Designing an antibody Fv against a RidA family protein

The target, a RidA family protein from the Terrabacteria group: MPLEDKATRLRIMREIAKYDMDTSLMNCSVINGVVYIDGRVSPMRSAGAPTDLRRVFENLEDTFRGMRDIQDVVIAVAYDTS

The starting antibody: VH: QVQLQESGPGLVKPSETLSLTCTVSGGSISNGDYSWGWIRQPPGKGLEWIGSIRDSGVTNYNPSLKSRVTISVDTSKNQFSLKMNSMTAADTAVYYCARSNIRRRRSDGYGSAIPFEYWGQGTLVTVSS VL: QSALTQPPSVSGAPGQRVAISCTGSSAFNFNLLKAHWYQQLPRTAPKLLIYGNDKRPSGVPDRFSGSQSGTSASLVITGLQPEDEADYFCQSHDLSLKGRVFGTGTKVTVL

The two are predicted to dock like this:
């Protein structure tokens, strides 16, 4: 049970890491197949970094909900602007 | 067109285990787009989420009930079930099964707490000696 | 006890506007967590009425609307009809308890 949640969390974090954004104040946990993402996410200033972080997390949520080991997704992230 | 129907005993003695089954028709539990839930309502009171399950068997339980609740799925019978141990008078309630769509598109606007879109009619369970 | 508090009852005459609040502790932010609303007619199962704060499923009249202001979500019924007499529940997620929660419920009475 905890090993399955740990593997799911790693898979979630790999998907998030595909985007160039500052997640140093973001929290991610998986509890019984429910993904919890909260904290803060900030844009990066580098070329090619996404500027609409809300849309990034909307796309990520759709991806996560397509995973068969996920029971639910709860995203309560504050997005910094710039 | 999906329909959900609860079945099981209407009377349970204190300290015994409640066992309920929800039979799904007009749709398939094997469809991985859905989550299947149990919710209860004491007479004249509010709704309490008990837990949910996917076709894979992955469960999520209300933390206040988790120690005595087991939810299971039988895809071959198109059913999912609730077992709740150590019943007391406080557990007297109407018990509902329900379905949530966990595959949301961005335009659907469901947000973080997926709603229960289809409900069974409910079954009253009384805990009495 | 629910972390989402609603008034126990509200009332209005036919044609009037009534509003139902759903208020969480400071741990709730409905811009982020979204609220859903259910209508429960007497002796029936709940029915999804509003989802994602303000969206109506097919078949729900446009006199039902929802909104949010951060820590509170609101369901509004305009043009109140006798058939709107029911119990109304909000639902969201409690990040502290890591679970789904329903509001305490509101009985709407049509005078």
């Amino acid at each position: 049970m905890p090993l399955e949640d740990k593997a799911t969390r790693l898979r979630i974090m790999r998907e998030i890491a595909k985007y160039d954004m500052d997640t140093s104040l973001m929290n991610c946990s998986v509890i019984n197949g429910v993904v919890y993402i909260d904290g803060r996410v900030s844009p990066m200033r580098s070329a090619g970094a996404p500027t609409d972080l809300r849309r990034v997390f909307e796309n990520l949520e759709d991806t996560f909900r397509g995973m068969r080991d996920i029971q639910d997704v709860v995203i309560a992230v504050a997005y910094d602007t710039s | 067109q999906v329909q959900l129907q609860e079945s099981g005993p209407g009377l349970v003695k204190p300290s015994e285990t409640l066992s309920l089954t929800c039979t799904v028709s007009g749709g398939s539990i094997s469809n991985g787009d859905y989550s299947w839930g149990w919710i209860r309502q004491p007479p004249g009171k509010g709704l309490e989420w008990i837990g949910s399950i996917r076709d894979s068997g992955v469960t999520n339980y209300n933390p206040s009930l988790k120690s005595r609740v087991t939810i299971s799925v039988d895809t071959s019978k198109n059913q999912f079930s609730l077992k709740m141990n150590s019943m007391t008078a406080a557990d007297t309630a109407v018990y509902y099964c329900a379905r949530s769509n966990i595959r949301r598109r961005r335009s659907d606007g469901y947000g973080s707490a997926i709603p229960f879109e289809y409900w069974g009619q409910g079954t009253l369970v009384t805990v009495s000696s | 006890q629910s972390a989402l508090t609603q008034p126990p009852s509200v009332s209005g005459a036919p044609g009037q506007r009534v509003a139902i609040s759903c208020t969480g502790s400071s741990a709730f932010n409905f811009n982020l967590l979204k609220a859903h609303w259910y209508q429960q007619l007497p002796r029936t199962a709940p029915k999804l009425l509003i989802y994602g704060n303000d969206k109506r499923p097919s078949g729900v009249p446009d006199r039902f609307s929802g909104s949010q202001s951060g820590t509170s979500a609101s369901l509004v019924i305009t043009g109140l009809q006798p058939e709107d007499e029911a119990d109304y529940f909000c639902q969201s997620h409690d990040l502290s308890l890591k679970g789904r929660v329903f509001g305490t419920g509101t009985k709407v009475t049509v005078l």

The site spans the end of a target helix (R65, G66), a loop (M67 to Q71) and strands carrying Y36, D72 and V74. The heavy chain initially meets the helix and loop, while the light chain rests mainly on the strands. Antibody residues take the prefix H: or L:, target residues take none, and numbering is sequential along each chain.

All structures and outcomes here are computed predictions, not measurements. Each variant is made from, and compared with, the working design, meaning the best so far.

What does H:S30→L + L:L33→S do? The predicted effect is negative. Beforehand, H:S30 in CDR-H1 has no stable contact, and L:L33 in CDR-L1 grazes V74 and A76. The variant cannot be placed reliably on the target, so the loss of a small hydrophobic contact is only a possible cause.

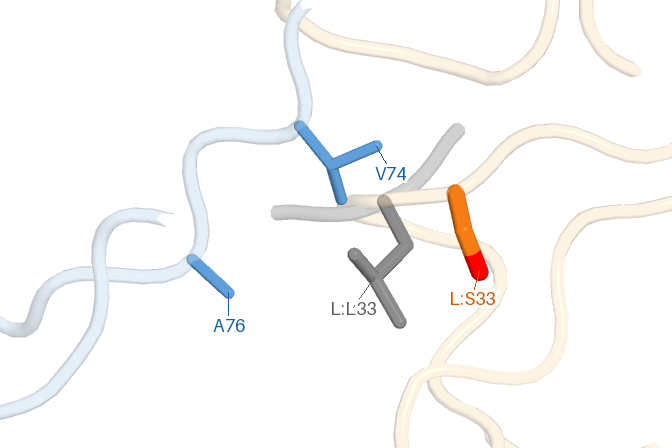
L:L33→S beside V74 and A76, with the old side chain gray, the new one orange and target residues blue. Here and below, any dashes link polar atoms that lie close in one sampled model; only those that persist from model to model count as bonds in the text.

How does H:G32→R + L:L33→G fare? It scores below the working design. H:G32 has no lasting contact to lose, while glycine at L:33 removes the side chain near V74 and A76. Again no dependable pose emerges, and either mutation could be responsible.

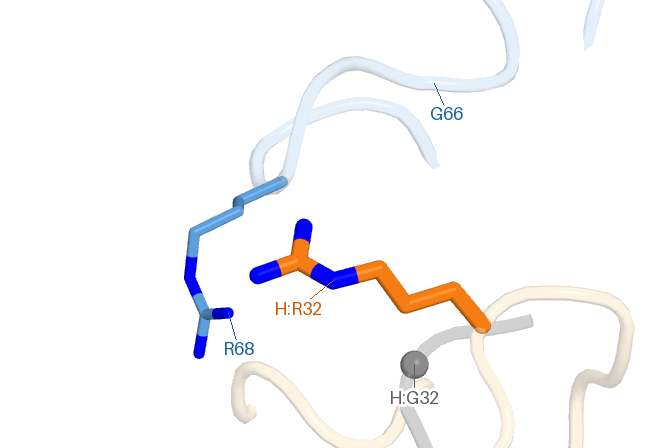
H:G32→R with target residues G66 and R68.

What follows from H:S112→T in CDR-H3? The score is essentially unchanged, and the mutation is not kept. Serine brushes E61, R65 and V73, whereas the branched threonine makes no consistent contact. A backbone hydrogen bond between H:R54 and Q71 also disappears, at no evident cost.

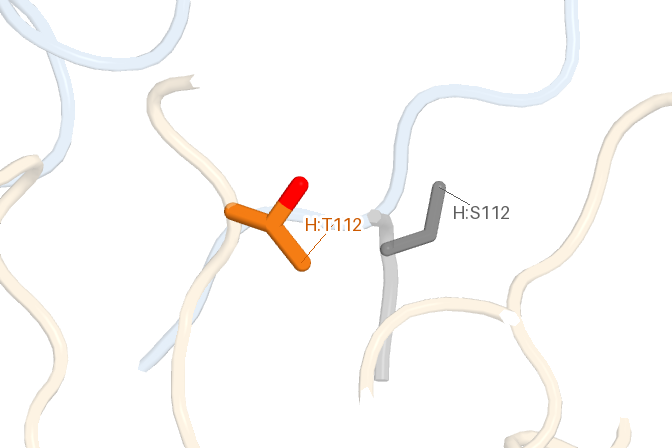
H:S112→T, with the old binder laid onto the new pose and no target residue near enough to draw.

How does L:L33→F + L:G99→S compare? Predicted affinity is lower. The original leucine lies lightly against V74 and A76, and the glycine against Y36; the variant's placement is uncertain. Polar, minimal and aromatic replacements for L:L33 have now all accompanied losses, suggesting that leucine fits here, though none is tested alone.

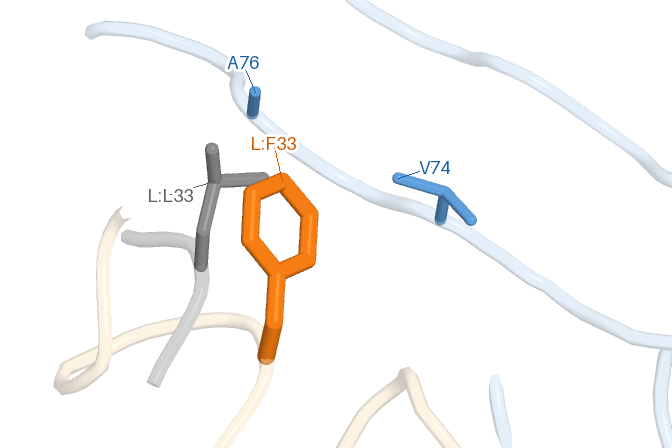
L:L33→F next to V74 and A76.

What about its neighbor, with L:L32→I? The two designs score about level, so leucine stays. Both isomers rest against A76, and this small hydrophobic contact seems indifferent to where the side chain branches.

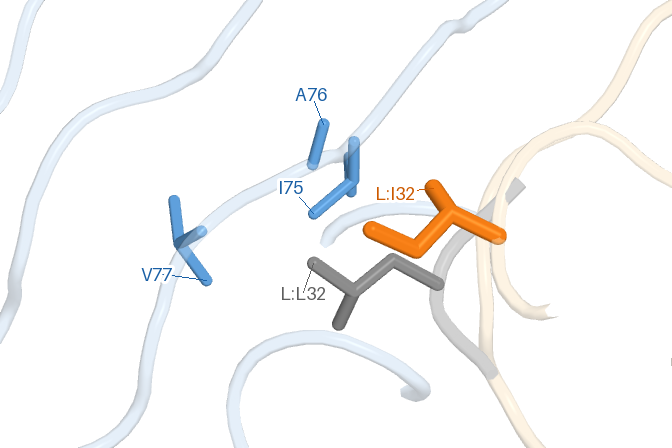
L:L32→I with I75, A76 and V77.

What happens with H:S100→R in CDR-H3? The variant is superior by the score and becomes the working design. Serine has no regular partner, but arginine reaches D72 to form a salt bridge and hydrogen-bonds to the Q71 backbone. These gains apparently outweigh its closeness to the likewise positive R65. Elsewhere, a backbone hydrogen bond forms between H:S112 and R65, and the one between H:R54 and Q71 is lost.

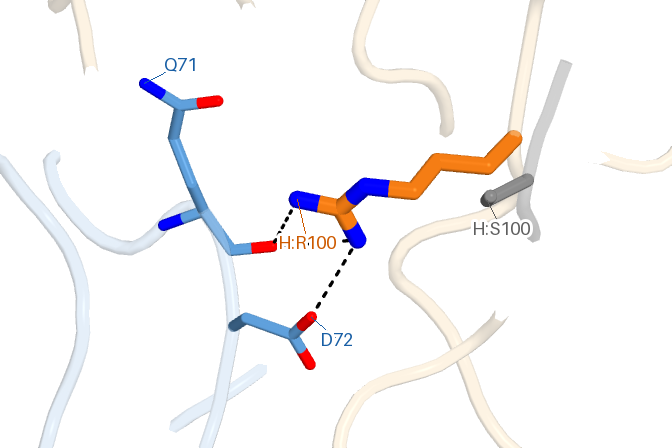
H:S100→R beside Q71 and D72.

How does the same loop respond to H:Y110→R + H:S112→R? The result is inferior by the score. H:110, previously without a stable contact, now skims E58, while H:R112 lies against E58 and gives up the backbone bond to R65. The light chain gains packing at A76 and V77 but loses a hydrogen bond from L:H93 to Y36. Neither arginine forms a salt bridge, so the lost bonds may go uncompensated.

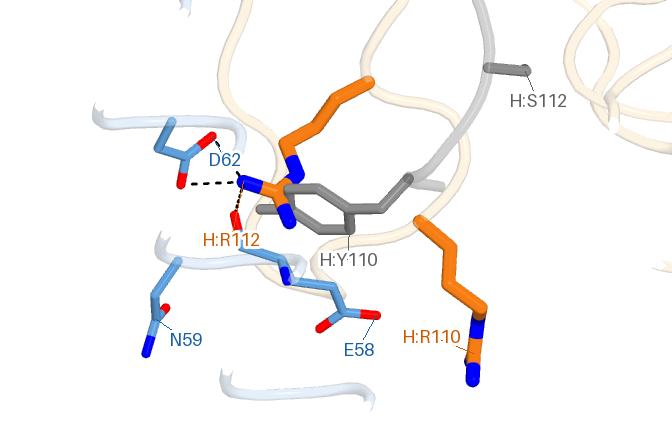
H:Y110→R + H:S112→R near E58, N59 and D62, with the old binder laid onto the new pose.

And H:S112→K alone? Its predicted effect is negative. The serine has a backbone bond to R65, while the lysine variant yields no trustworthy pose. With threonine tolerated earlier and arginine part of a losing pair, this position appears to prefer a small side chain.

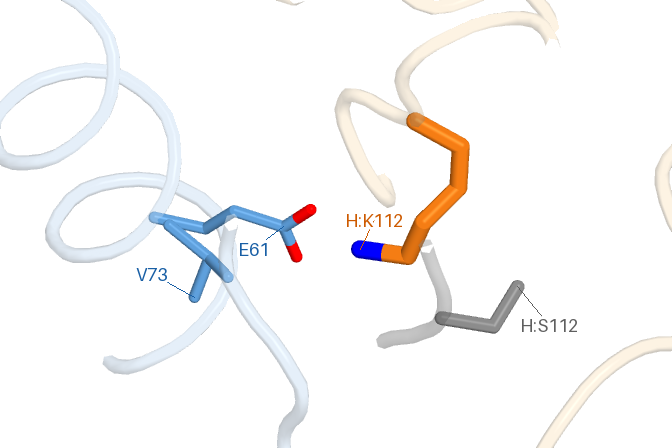
H:S112→K near E61 and V73, with the variant laid onto the earlier design's pose.

What does H:I102→L change? Predicted affinity hardly moves, and the working design stands. Isoleucine sits at the edge of R65 and Q71, and leucine adds only a faint touch on D72. Hydrogen bonds appear from H:K66 to N32 and H:S112 to E61, and L:L33 settles against V74, but H:R54 loses its bond to the M67 backbone.

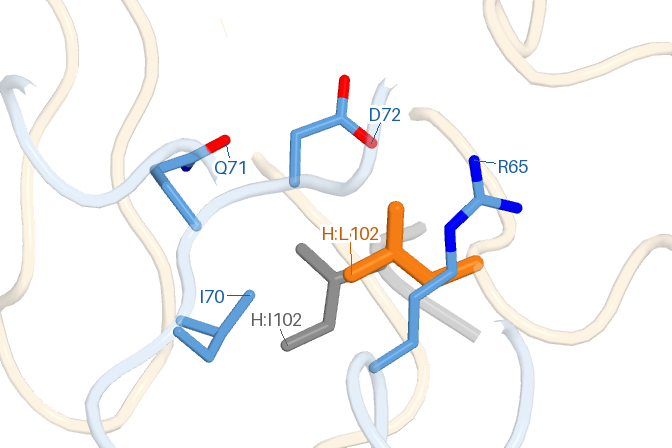
H:I102→L among R65, I70, Q71 and D72.

Where does H:A113→G + L:K98→Q land? It scores below the working design. L:K98 lies against both I31 and Y36; glutamine keeps Y36, with a backbone hydrogen bond, but leaves I31. H:113 goes from no stable contact to grazing R65 and V73. The bonds from H:S112 to R65 and L:H93 to Y36 both vanish, so the cost could arise in either chain.

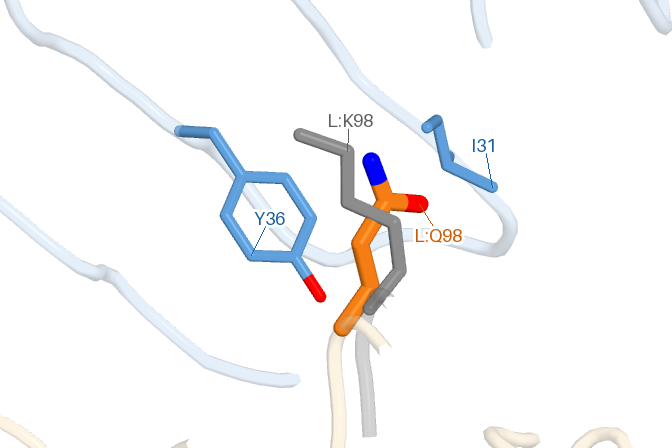
L:K98→Q beside I31 and Y36.

What comes of combining H:I102→L + L:L32→I? The predicted effect is neutral, and neither is kept. H:L102 again only brushes R65, Q71 and D72, and L:I32 retains the A76 contact. H:R106 gains a hydrogen bond to the I75 backbone, H:S112 gains one to E61, and L:L95 meets A76. Extra contacts evidently need not raise the score.

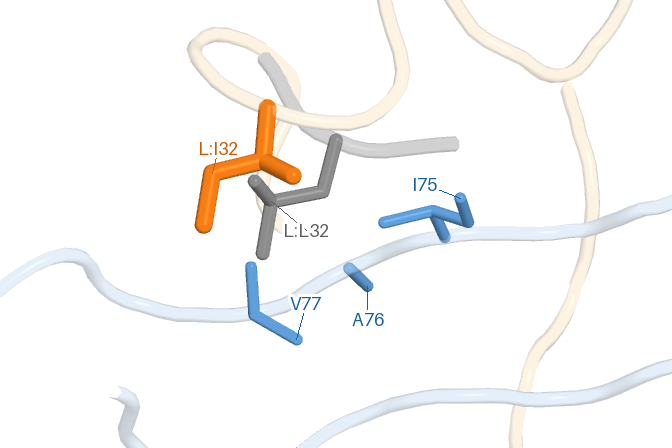
L:L32→I alongside I75, A76 and V77.

How does H:I102→Q + L:R100→P fare? Predicted affinity is higher, and both mutations enter the working design. Where isoleucine made glancing contact, glutamine lies against R65 and hydrogen-bonds to the backbones of R65, I70 and Q71. Its amide can both donate and accept, which plausibly suits exposed backbone better than isoleucine or leucine does.

Proline in CDR-L3 gives up a salt bridge and scarcely reaches D72, which still has H:R100 as a partner. H:S56 gains a hydrogen bond to D69, backbone bonds link H:R106 to D62 and H:G111 to R65, and H:R100 no longer sits close to R65. The credit belongs to the pair.

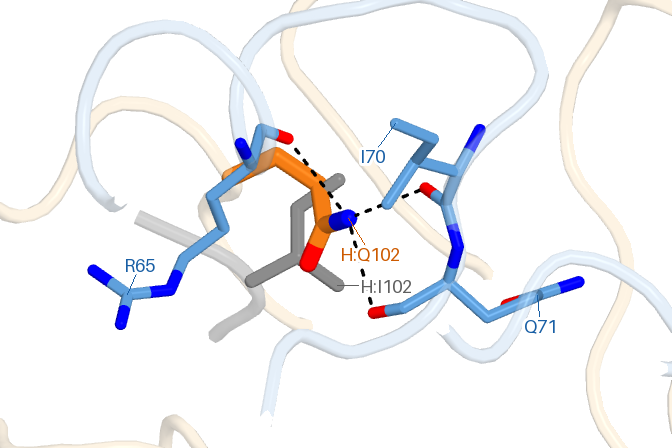
H:I102→Q with R65, I70 and Q71.

What is the effect of H:I53→L + H:R105→L? The variant scores above the working design and replaces it. H:53 grazes Q71 before and after, and H:105 rests against D62 as either residue. H:R103 gains packing against G66, while H:S35 loses its hydrogen bond to Q71. These contacts do not clearly explain the gain, though removing one charge from a run of arginines might ease repulsion within CDR-H3.

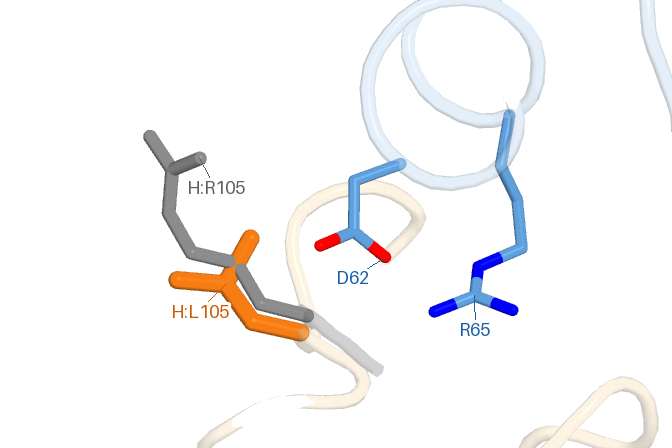
H:R105→L near D62 and R65.

How does H:T59→S + H:G111→V compare? It is far inferior by the score. H:59 stays marginal to N32 and Q71, and H:111 keeps its backbone bond to R65. However, H:R103 and H:Y110 take up bonds to D62, while H:Q102 loses its R65 packing and backbone bonds from H:S52 to Q71 and H:R104 to R65 disappear. Valine may distort a loop shape that glycine permits, but its role is not isolated.

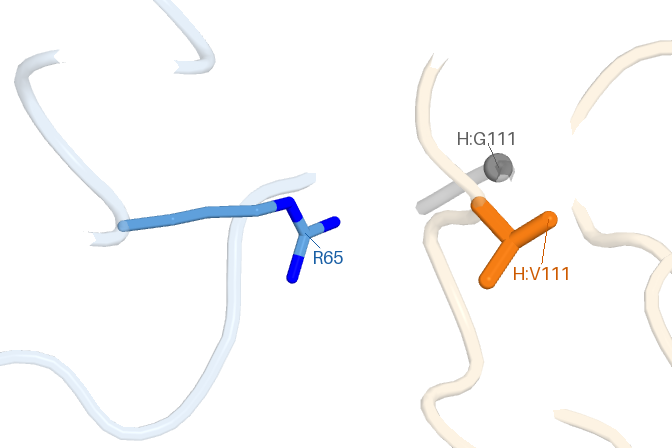
H:G111→V beside R65.

What does H:T59→S + L:P100→R do? The predicted effect is strongly negative. H:59 keeps its faint contacts, and arginine restores the light chain's salt bridge to D72. Lost are the H:D55 salt bridge to R68, the H:S56 bond to D69 and the packing of L:H93 against D72.

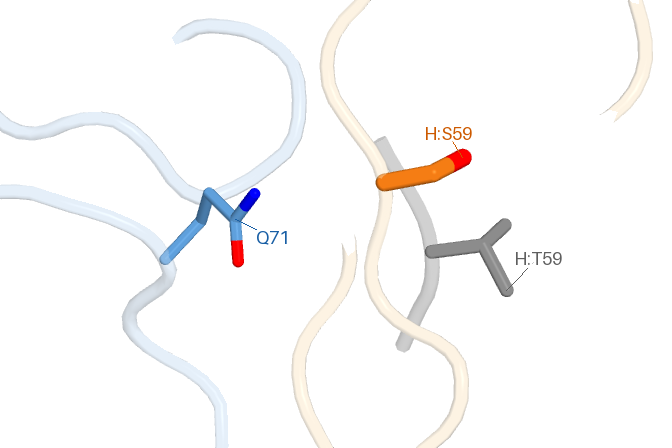
H:T59→S next to Q71.

What happens with H:L105→N? Predicted affinity is much lower. Leucine leans on D62, whereas asparagine holds no stable contact. Backbone bonds from H:S52 to Q71, H:R104 to R65 and H:R106 to D62 go too, despite new packing by H:R54 and H:I114. Both arginine and leucine reach D62, so sufficient aliphatic bulk here may help seat the loop.

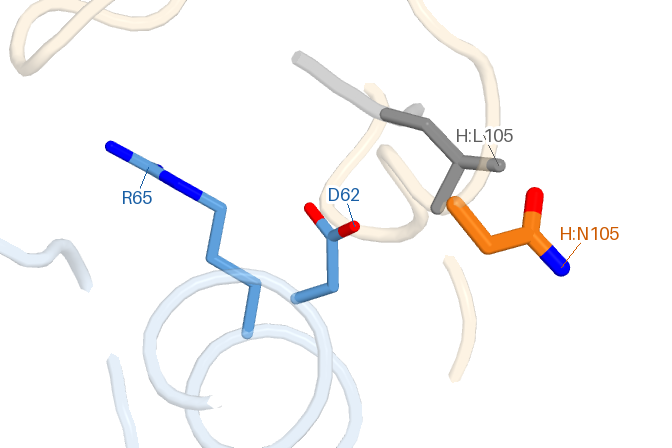
H:L105→N with D62 and R65.

Where does H:I29→V + L:P100→R land? It scores far below the working design. Neither residue at H:29 engages the target steadily. Arginine again bridges to D72, and again H:S56 loses D69 and L:H93 loses D72; H:N60 also leaves N32. The repeated pattern suggests that a second arginine at D72 disturbs this interface, although both tests include another mutation.

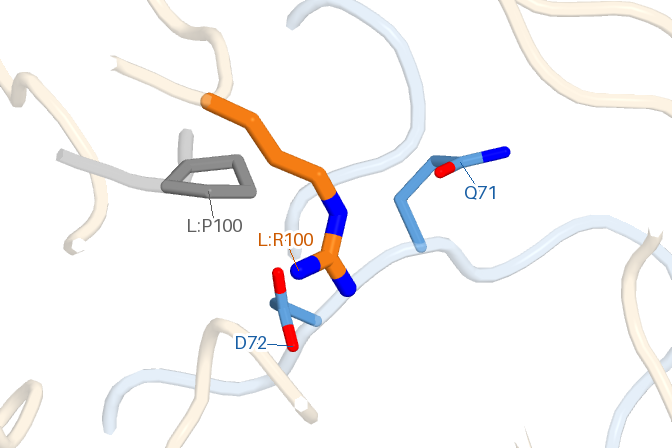
L:P100→R beside Q71 and D72.

What follows from H:I114→R? The variant is greatly inferior by the score. Isoleucine lies against R65, so arginine would probably bring two positive charges together. No reliable pose is available to confirm that explanation.

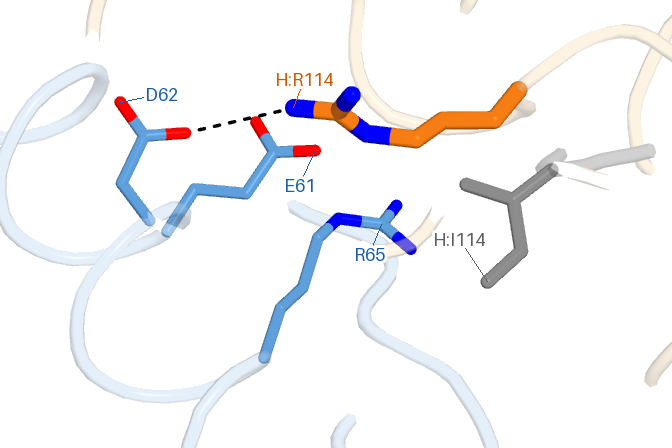
H:I114→R near E61, D62 and R65.

The best design overall carries H:I53→L + H:S100→R + H:I102→Q + H:R105→L + L:R100→P. It scores far above the start, and its interface is predicted with moderate confidence.

Its sequences: VH: QVQLQESGPGLVKPSETLSLTCTVSGGSISNGDYSWGWIRQPPGKGLEWIGSLRDSGVTNYNPSLKSRVTISVDTSKNQFSLKMNSMTAADTAVYYCARRNQRRLRSDGYGSAIPFEYWGQGTLVTVSS VL: QSALTQPPSVSGAPGQRVAISCTGSSAFNFNLLKAHWYQQLPRTAPKLLIYGNDKRPSGVPDRFSGSQSGTSASLVITGLQPEDEADYFCQSHDLSLKGPVFGTGTKVTVL

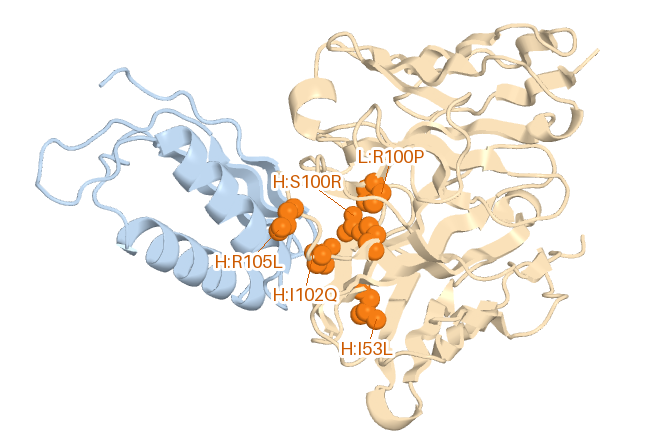
The whole final complex, with the target pale blue, the binder pale orange and side chains that differ from the start as orange spheres.

For this target, the predictions favor a binder that hydrogen-bonds to the exposed backbone from R65 to Q71 and pairs with nearby charges. In CDR-H3, that means arginine at H:100 for D72, glutamine at H:102 together with proline at L:100, leucine at H:105 against D62, a small residue at H:112 and isoleucine at H:114 against R65.

Several unmutated residues also carry the modelled interface. H:R106 pairs with E61, H:R54 bonds to the M67 and I70 backbones, H:D55 pairs with R68, and H:S56 bonds to D69. On the strands, the favored light chain covers I31, Y36 and V74 with L:L33, L:H93, L:L95 and the long side chain of L:K98.

The predictions argue against long positive side chains at H:112 or H:114 and against asparagine at H:105. Less certainly, because the evidence comes from paired mutations, they also disfavor restoring arginine at L:100 or replacing H:T59, H:G111, L:L33 or L:K98.